# Fitting a helical minibinder to a CheW-like domain

This site mixes two kinds of chemistry. Hydrophobic side chains on short strands lie beside a long loop of small, polar and charged residues, so a binder must cover the greasy surface without stranding polar groups that would otherwise bond to water. The target is a CheW-like domain-containing protein from an unclassified Treponema, and the binder is a 90-residue helical minibinder.

Target sequence: MSGETSSGSVMLVVFAAGDSFMAFDARSVGEVIRVPAITKAYGAPPYVLGVVNLRGRIITVIDLEAKLALNRTEASDPRLLVIEERGGEAVGVYVPALRDVLEVDSSEILPVRADSNGGDADCVIGTLRREDILAAVLDPKRTLAA

Starting binder: PRSLYETVRILVGAFGDALRAGATPEEAMDRLEEAMREGVSPEEAEEFERVLQEEFGVTVEELRKKSLIKQVTILHTAIYVAEELDRRAQ

Modelled complex:
Amino acid sequence: MSGETSSGSVMLVVFAAGDSFMAFDARSVGEVIRVPAITKAYGAPPYVLGVVNLRGRIITVIDLEAKLALNRTEASDPRLLVIEERGGEAVGVYVPALRDVLEVDSSEILPVRADSNGGDADCVIGTLRREDILAAVLDPKRTLAA
Amino acid sequence: PRSLYETVRILVGAFGDALRAGATPEEAMDRLEEAMREGVSPEEAEEFERVLQEEFGVTVEELRKKSLIKQVTILHTAIYVAEELDRRAQ
């Protein structure tokens, strides 16, 4: 490790969901894993797939496409993105197609103001346009809010 | 004369204002198309359509059929694209 740290770099976990590429800031993603066996949680909202036991932690698994009311994407590379929240709670976000983990300059993330839209779109906090990818950068808290 | 950036801001603003007022995505697109007919000149609306086609590969009709997240992603990126295109034209 060099003695110098760039303050302008951002790591993004990029995936396909619905008709879109989307990303979370990697600092919010504790790990990206293959989808383990999920225990169904009856009576939960339809976007909750169930729970997994991840090394002794019981983690709720949310289907992102269902949460955001998106059309289904073919699950070509399904992953569970483990989102770490303040307060020590974690949520697993099922995505159907991991695309890439990108290091970008923070200036490449084009801001979308929090009050620019409403409803289901207020989770979009920026966009990234890079070569063959146009992605929505999502706020995990707003994305996962009930 | 209105710059491309200003044109796109007006149109995306109409879309966003509708969403903030509780409109559906379909209604928000109605407001955007209304602004294209009544809020800017025909030439300005054609420039916006050209940006959508050349930079994002969609018509307004095709954009209407996308998810709300895709619509927001394209429209908000278009603001920055328009700003860049204006800068290059000077």
């Amino acid at each position: 490790m060099s003695g110098e740290t760039s303050s302008g770099s951002v790591m993004l976990v990029v995936f396909a969901a619905g008709d879109s590429f989307m990303a979370f800031d990697a600092r919010s993603v504790g790990e990206v894993i293959r989808v383990p066996a999920i225990t169904k949680a009856y009576g939960a909202p339809p976007y909750v797939l169930g729970v997994v036991n991840l090394r002794g932690r019981i983690i709720t698994v949310i289907d992102l496409e269902a949460k955001l009311a998106l059309n289904r994407t073919e699950a070509s590379d399904p992953r569970l993105l483990v989102i770490e929240e303040r307060g020590g709670e974690a949520v697993g976000v099922y995505v159907p197609a991991l695309r890439d983990v990108l290091e970008v300059d923070s200036s490449e993330i084009l801001p979308v103001r929090a009050d620019s839209n409403g409803g289901d779109a207020d989770c979009v906090i920026g966009t990234l346009r890079r070569e063959d990818i146009l992605a929505a950068v999502l706020d995990p808290k707003r994305t996962l809010a009930a | 004369p209105r710059s491309l950036y200003e044109t796109v801001r007006i149109l995306v603003g109409a879309f966003g204002d509708a969403l903030r007022a509780g409109a559906t995505p379909e209604e928000a697109m109605d407001r955007l198309e209304e602004a294209m007919r009544e809020g800017v000149s025909p030439e300005e609306a054609e420039e916006f359509e050209r940006v959508l086609q050349e930079e994002f590969g969609v018509t307004v009709e095709e954009l209407r059929k996308k998810s709300l997240i895709k619509q927001v992603t394209i429209l908000h990126t278009a603001i920055y694209v328009a700003e860049e295109l204006d800068r290059r034209a000077q």

All structures and outcomes here come from computational prediction, and none has been checked by experiment. Each mutant is made from the running best and compared with it.

## Helix 5 and its flanking contacts

The first mutant combines Y80->H and A89->R, both in binder helix 5. Y80 rests on target L110 and hydrogen-bonds to the backbone of target P111, while A89 has no lasting contact. Predicted affinity falls sharply. H80 keeps L110 but loses the hydrogen bond, perhaps for lack of reach, and R89 finds no partner. Binder R9 also ends up near target R113, a potentially repulsive pairing.

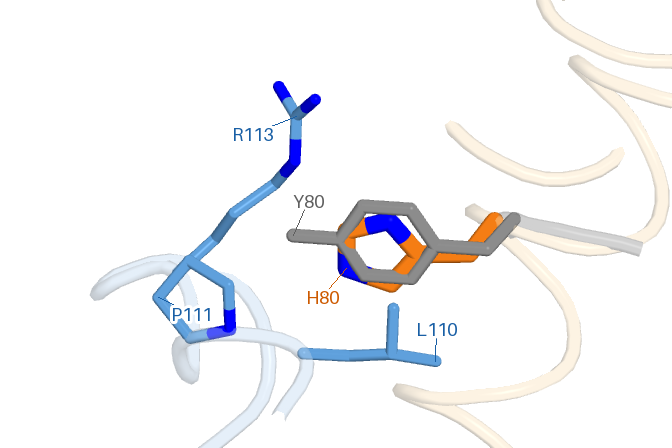
Y80->H beside target L110, P111 and R113, with the old side chain gray, the new one orange and target residues blue. Throughout, dashed lines are the polar contacts of just the one model drawn; the text follows the consensus of the predictions, so the two can differ.

Next come L19->M in helix 1, where the leucine lies against target N117, and E55->Q in helix 3, where the glutamate holds target R129 through a salt bridge and a backbone hydrogen bond. The fall in predicted affinity is large, and the binder has no reliable placement. Glutamine cannot form the salt bridge, but there are no trustworthy contacts to identify the cause.

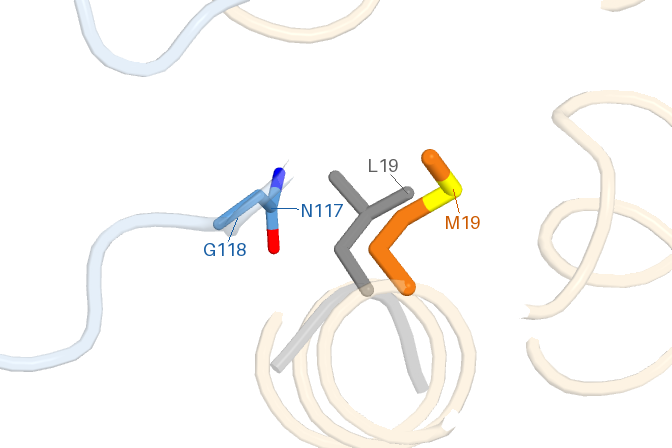
L19->M near target N117 and G118.

E55->Q returns with L68->A and Y80->F. Besides the grips of E55 on target R129 and Y80 on target L110 and P111, this affects binder L68, which covers target D120 and A121. Predicted affinity drops steeply. Q55 lets go of R129, A68 only grazes its neighbors, and F80 keeps L110 but has no hydroxyl for P111. Any of these losses could contribute.

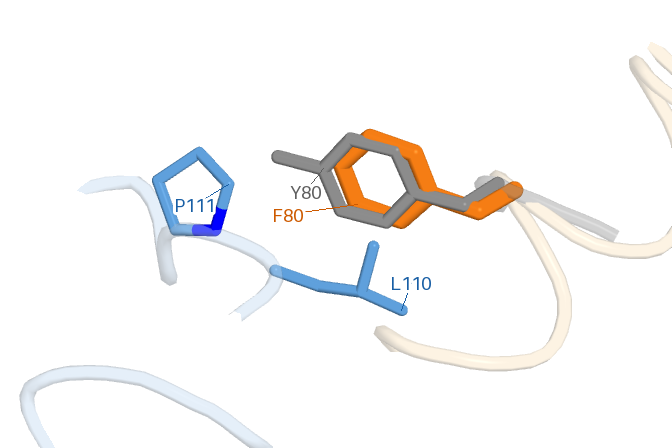
Y80->F with target L110 and P111.

Another mutant pairs Y80->F, again at target L110 and P111, with I69->Q. Binder I69 sits in a hydrophobic patch formed by target M22, L68 and V124. Predicted affinity falls a long way, and no dependable binding mode emerges. Burying an amide in that patch is plausibly costly, though the missing tyrosine hydroxyl may matter too.

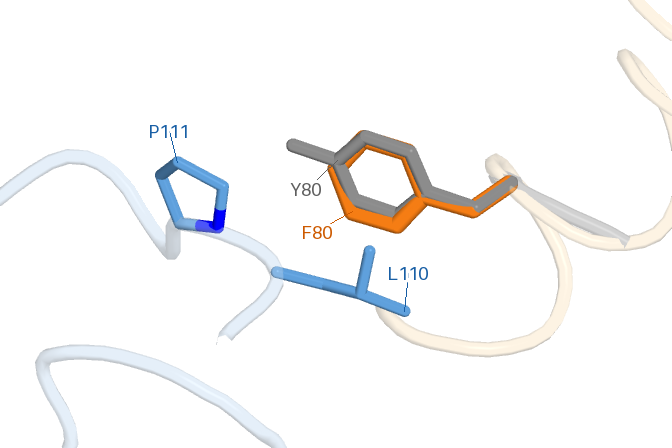
Y80->F near target L110 and P111, with the mutant laid onto the earlier design's pose.

R20->K, E55->N and K70->Q change charged binder residues. R20 lies along target S116 and N117 and bonds to the backbone of D115 and S116; E55 pairs with target R129, and K70 leans on target D19. Predicted affinity falls. K20 loses the S116 bond, N55 keeps only the backbone bond to R129, and Q70 shifts to target S20. Weaker polar pairing around the rim is a likely explanation.

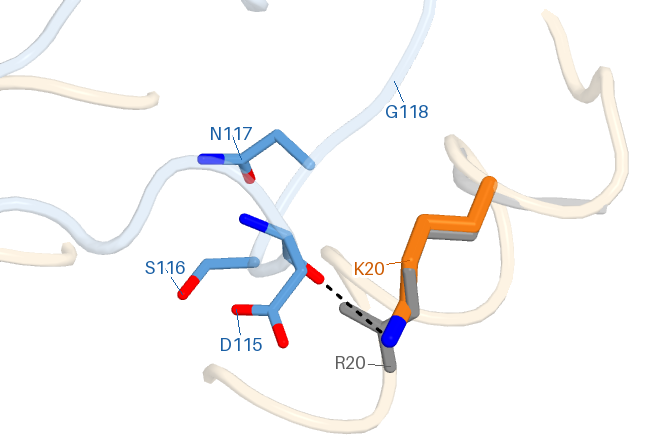
R20->K along target D115, S116, N117 and G118.

## The start of helix 5 and the hydrophobic patch

F15->Y, I69->N and Y80->W are made together. Binder F15 brushes target N117, I69 fills the patch at target M22, L68 and V124, and Y80 meets target L110 and P111. Predicted affinity is far lower, with the binder's position left uncertain. Asparagine probably suits the patch poorly, but the altered aromatics prevent a clean reading.

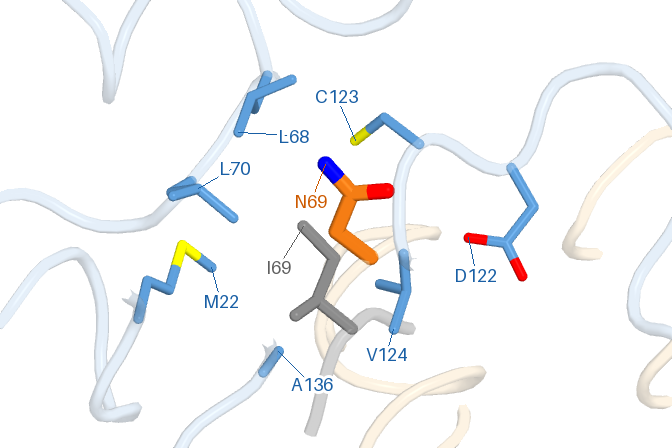
I69->N among target residues including M22, L68 and V124.

L19->K, I69->L and T77->S follow. Binder L19 touches target N117 and I69 occupies the patch, while T77 bonds to target T127 and nestles against R129 and L134. A steep fall in predicted affinity results. K19 only skims the loop, L69 trades target L68 for A136, and S77 keeps its hydrogen bond but loses its packing. Shape may matter here even where the chemistry is conserved.

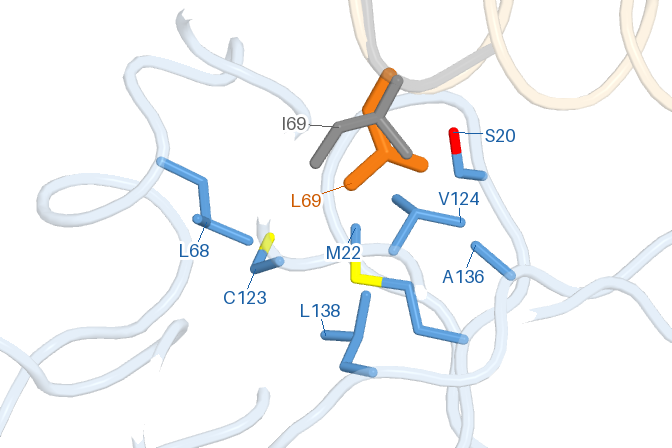
I69->L with target M22, L68, V124 and A136 among its surroundings.

S67->F changes the binder loop residue that hydrogen-bonds to target D19, and I69->Y changes the isoleucine against target M22, L68 and V124. Predicted affinity plunges, and the model cannot settle on a complex. Phenylalanine has no hydroxyl to offer D19, and both rings may be too bulky.

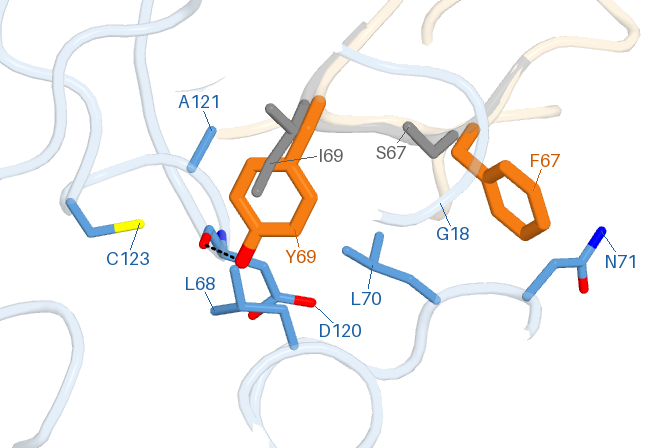
I69->Y and S67->F near target L68, L70, D120 and A121.

## The rim and the target's long loop

The next replacements are E49->R, K66->S and I79->L. Binder E49 in helix 3 and I79 in helix 5 have no persistent target contact, and K66, in a loop, just reaches target D19. Predicted affinity rises, and this mutant becomes the running best, carrying all three replacements forward. R49 and L79 still lack steady partners and S66 remains marginal, so the contacts do not explain the gain.

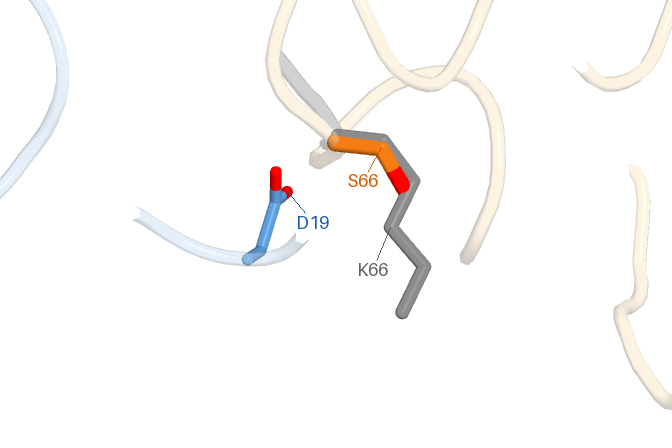
K66->S beside target D19.

E55->D, L68->A and K70->L alter the binder residues that meet target R129, D120 with A121, and D19, respectively. Predicted affinity falls heavily. D55 preserves the salt bridge and backbone bond, and L70 still touches D19, but A68 hardly reaches A121. Lost packing and lost positive charge near D19 are both candidates; keeping the salt bridge is not enough.

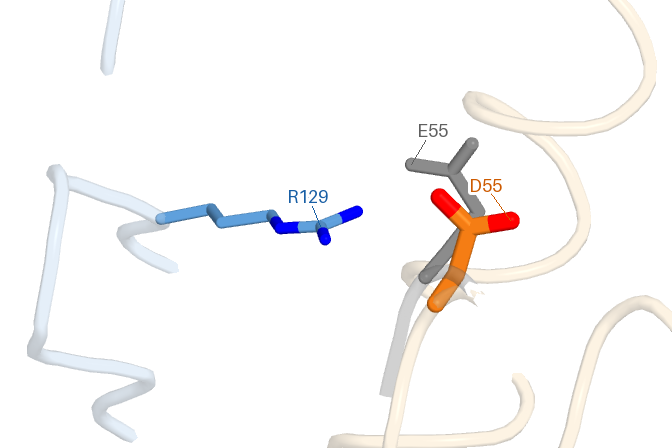
E55->D facing target R129.

V60->I, at a helix 4 position without steady target contact, accompanies H76->N. Binder H76, in helix 5, lies on target V112 and hydrogen-bonds to N117. Predicted affinity rises, and both replacements pass into the new running best. N76 bonds to the backbone of target L110, P111 and R113 and to S116 and T127, while staying against V112. Binder Y5 also gains target R113, and binder V12 settles on target D115 and S116. A compact amide that both donates and accepts hydrogen bonds probably suits this loop, although I60, still without a partner, could contribute indirectly.

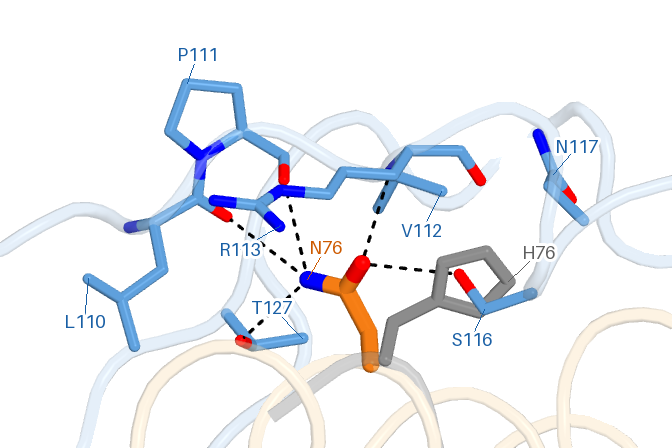
H76->N amid target L110, P111, V112, R113, S116, N117 and T127.

## Where helices 1 and 5 meet the target

F15->T and V72->S reduce the size of hydrophobic binder residues. F15 now grazes target S116, and V72 sits on target A121 and V124. Predicted affinity drops by a wide margin. Both new side chains hydrogen-bond to target N117, but the valine's packing is gone, as is the backbone bond between binder G16 and target D115. The new polar contacts apparently cannot compensate.

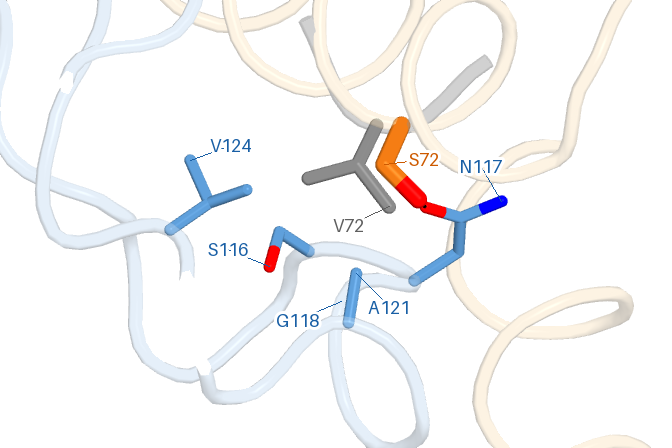
V72->S near target N117, A121 and V124.

G16->Y, N76->S and Y80->H all face the long loop. Binder G16 bonds backbone to backbone with target D115, N76 holds its network, and Y80 now engages target R113 as well as L110 and P111. The loss of predicted affinity is large. Y16 loses contact, S76 only brushes P111 and V112, and H80 keeps the P111 bond but gives up R113. Serine is probably too short for the network, and tyrosine too large for the glycine's close approach.

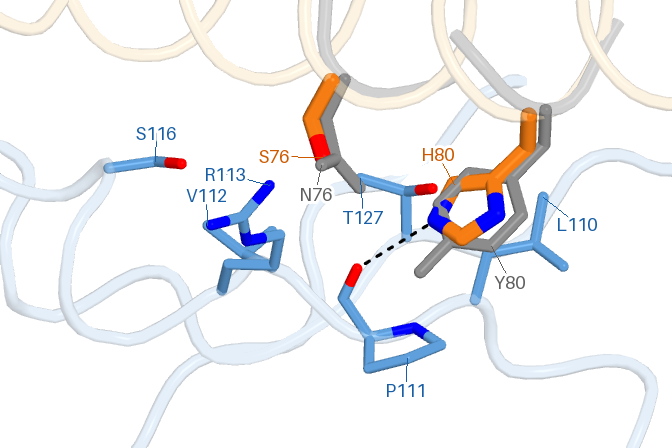
N76->S and Y80->H along target L110 to R113, with S116 and T127.

R20->K, T77->H and Y80->H come next. Binder R20 now bonds to the backbone of target A114 and N117, T77 meets target T127, R129 and L134, and Y80 spans target L110, P111 and R113. Predicted affinity sinks far below the running best. K20 loses N117, and H80 loses its hydrogen bond to R113. H77 retains the threonine's contacts and adds L110, yet binder N76 loses its own L110 bond, so the larger ring may disturb that network.

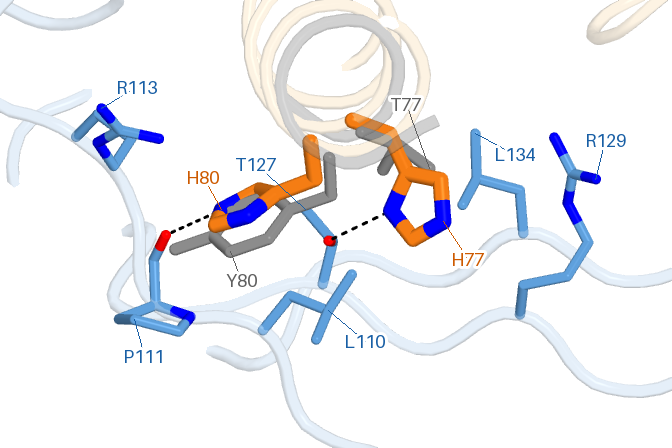
T77->H and Y80->H with target L110, P111, R113, T127, R129 and L134.

V12->A trims the helix 1 residue lying on target D115 and S116, while F56->Y adds a hydroxyl to the helix 3 ring on target L134. Predicted affinity falls. Y56 keeps L134, but A12 scarcely reaches the loop, and binder G16 loses its bond to D115. The valine may help hold the loop against helix 1.

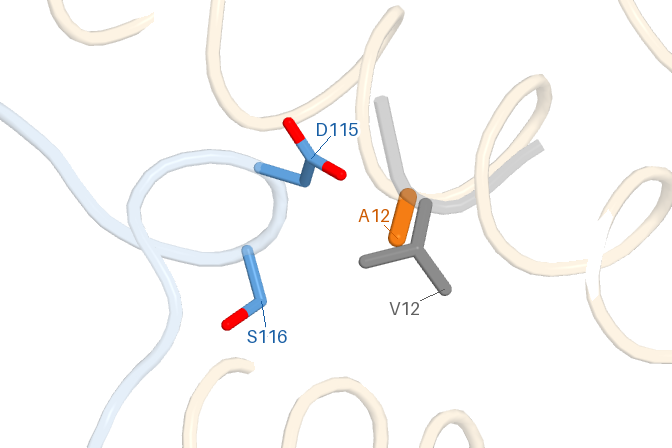
V12->A opposite target D115 and S116.

With G16->F and V72->T, the affected contacts are the glycine's backbone bond to target D115 and the valine's packing on target A121 and V124. Predicted affinity falls steeply. F16 makes no lasting contact, binder V12 comes off the loop, and T72 keeps only A121. As with tyrosine, a ring at binder position 16 may force the loop away, while threonine is a more polar neighbor for V124.

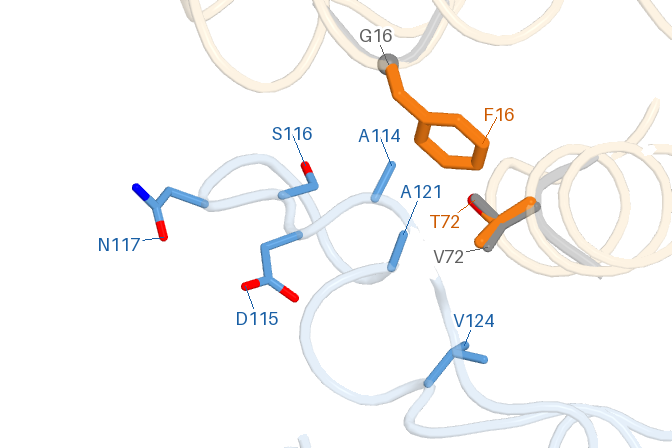
V72->T and G16->F near target A114 to N117, A121 and V124.

V12->Y, T73->L and T77->D involve both helices. Binder V12 rests on target D115 and S116, T73 on target T127, L134 and A135, and T77 bonds to T127 beside R129 and L134. Predicted affinity declines. Y12 bonds to the backbone of S116, L73 adds target A136, and D77 forms a salt bridge with R129. However, the position 77 bond to T127, the G16 backbone bond and the E55 salt bridge disappear, suggesting that new contacts come at the expense of existing ones.

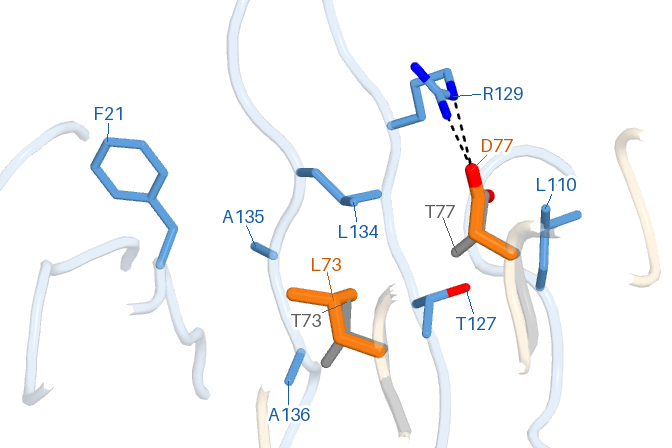
T73->L and T77->D against target T127, R129, L134, A135 and A136.

## What this target wants

The overall best carries E49->R, V60->I, K66->S, H76->N and I79->L. Its predicted affinity is far above that of the starting binder, and its interface is modelled with confidence.

Final binder: PRSLYETVRILVGAFGDALRAGATPEEAMDRLEEAMREGVSPEEAEEFRRVLQEEFGVTIEELRKSSLIKQVTILNTALYVAEELDRRAQ

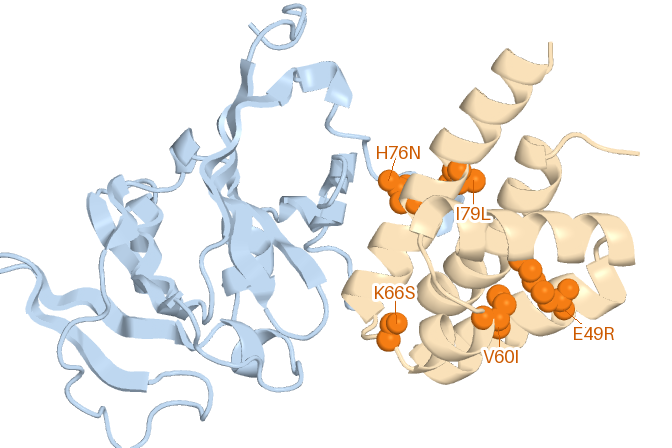
The final complex, with the target pale blue, the binder pale orange and side chains that differ from the start as orange spheres.

Because replacements always come in groups, preferences at single positions are inferences. The predictions favor a well-fitted hydrophobic base, with binder I69 on target M22, L68 and V124, binder V72 on target A121 and V124, binder L68 over target D120 and A121, and binder F56 and T73 on target L134.

Along the target's long loop, they favor a compact amide at binder position 76 and tyrosine at 80, both able to bond to exposed backbone. Helix 1 appears to need glycine at 16 for close approach, valine at 12 for packing and arginine at 20 for backbone hydrogen bonds. Around the edges, binder T77 pairs with target T127, binder E55 with target R129, and binder S67 and K70 with target D19.

The predictions argue against rings at binder position 16, polar or bulky residues at 69, polar residues at 72, truncation at 12 or 68, and new polar contacts that displace existing packing or backbone bonds.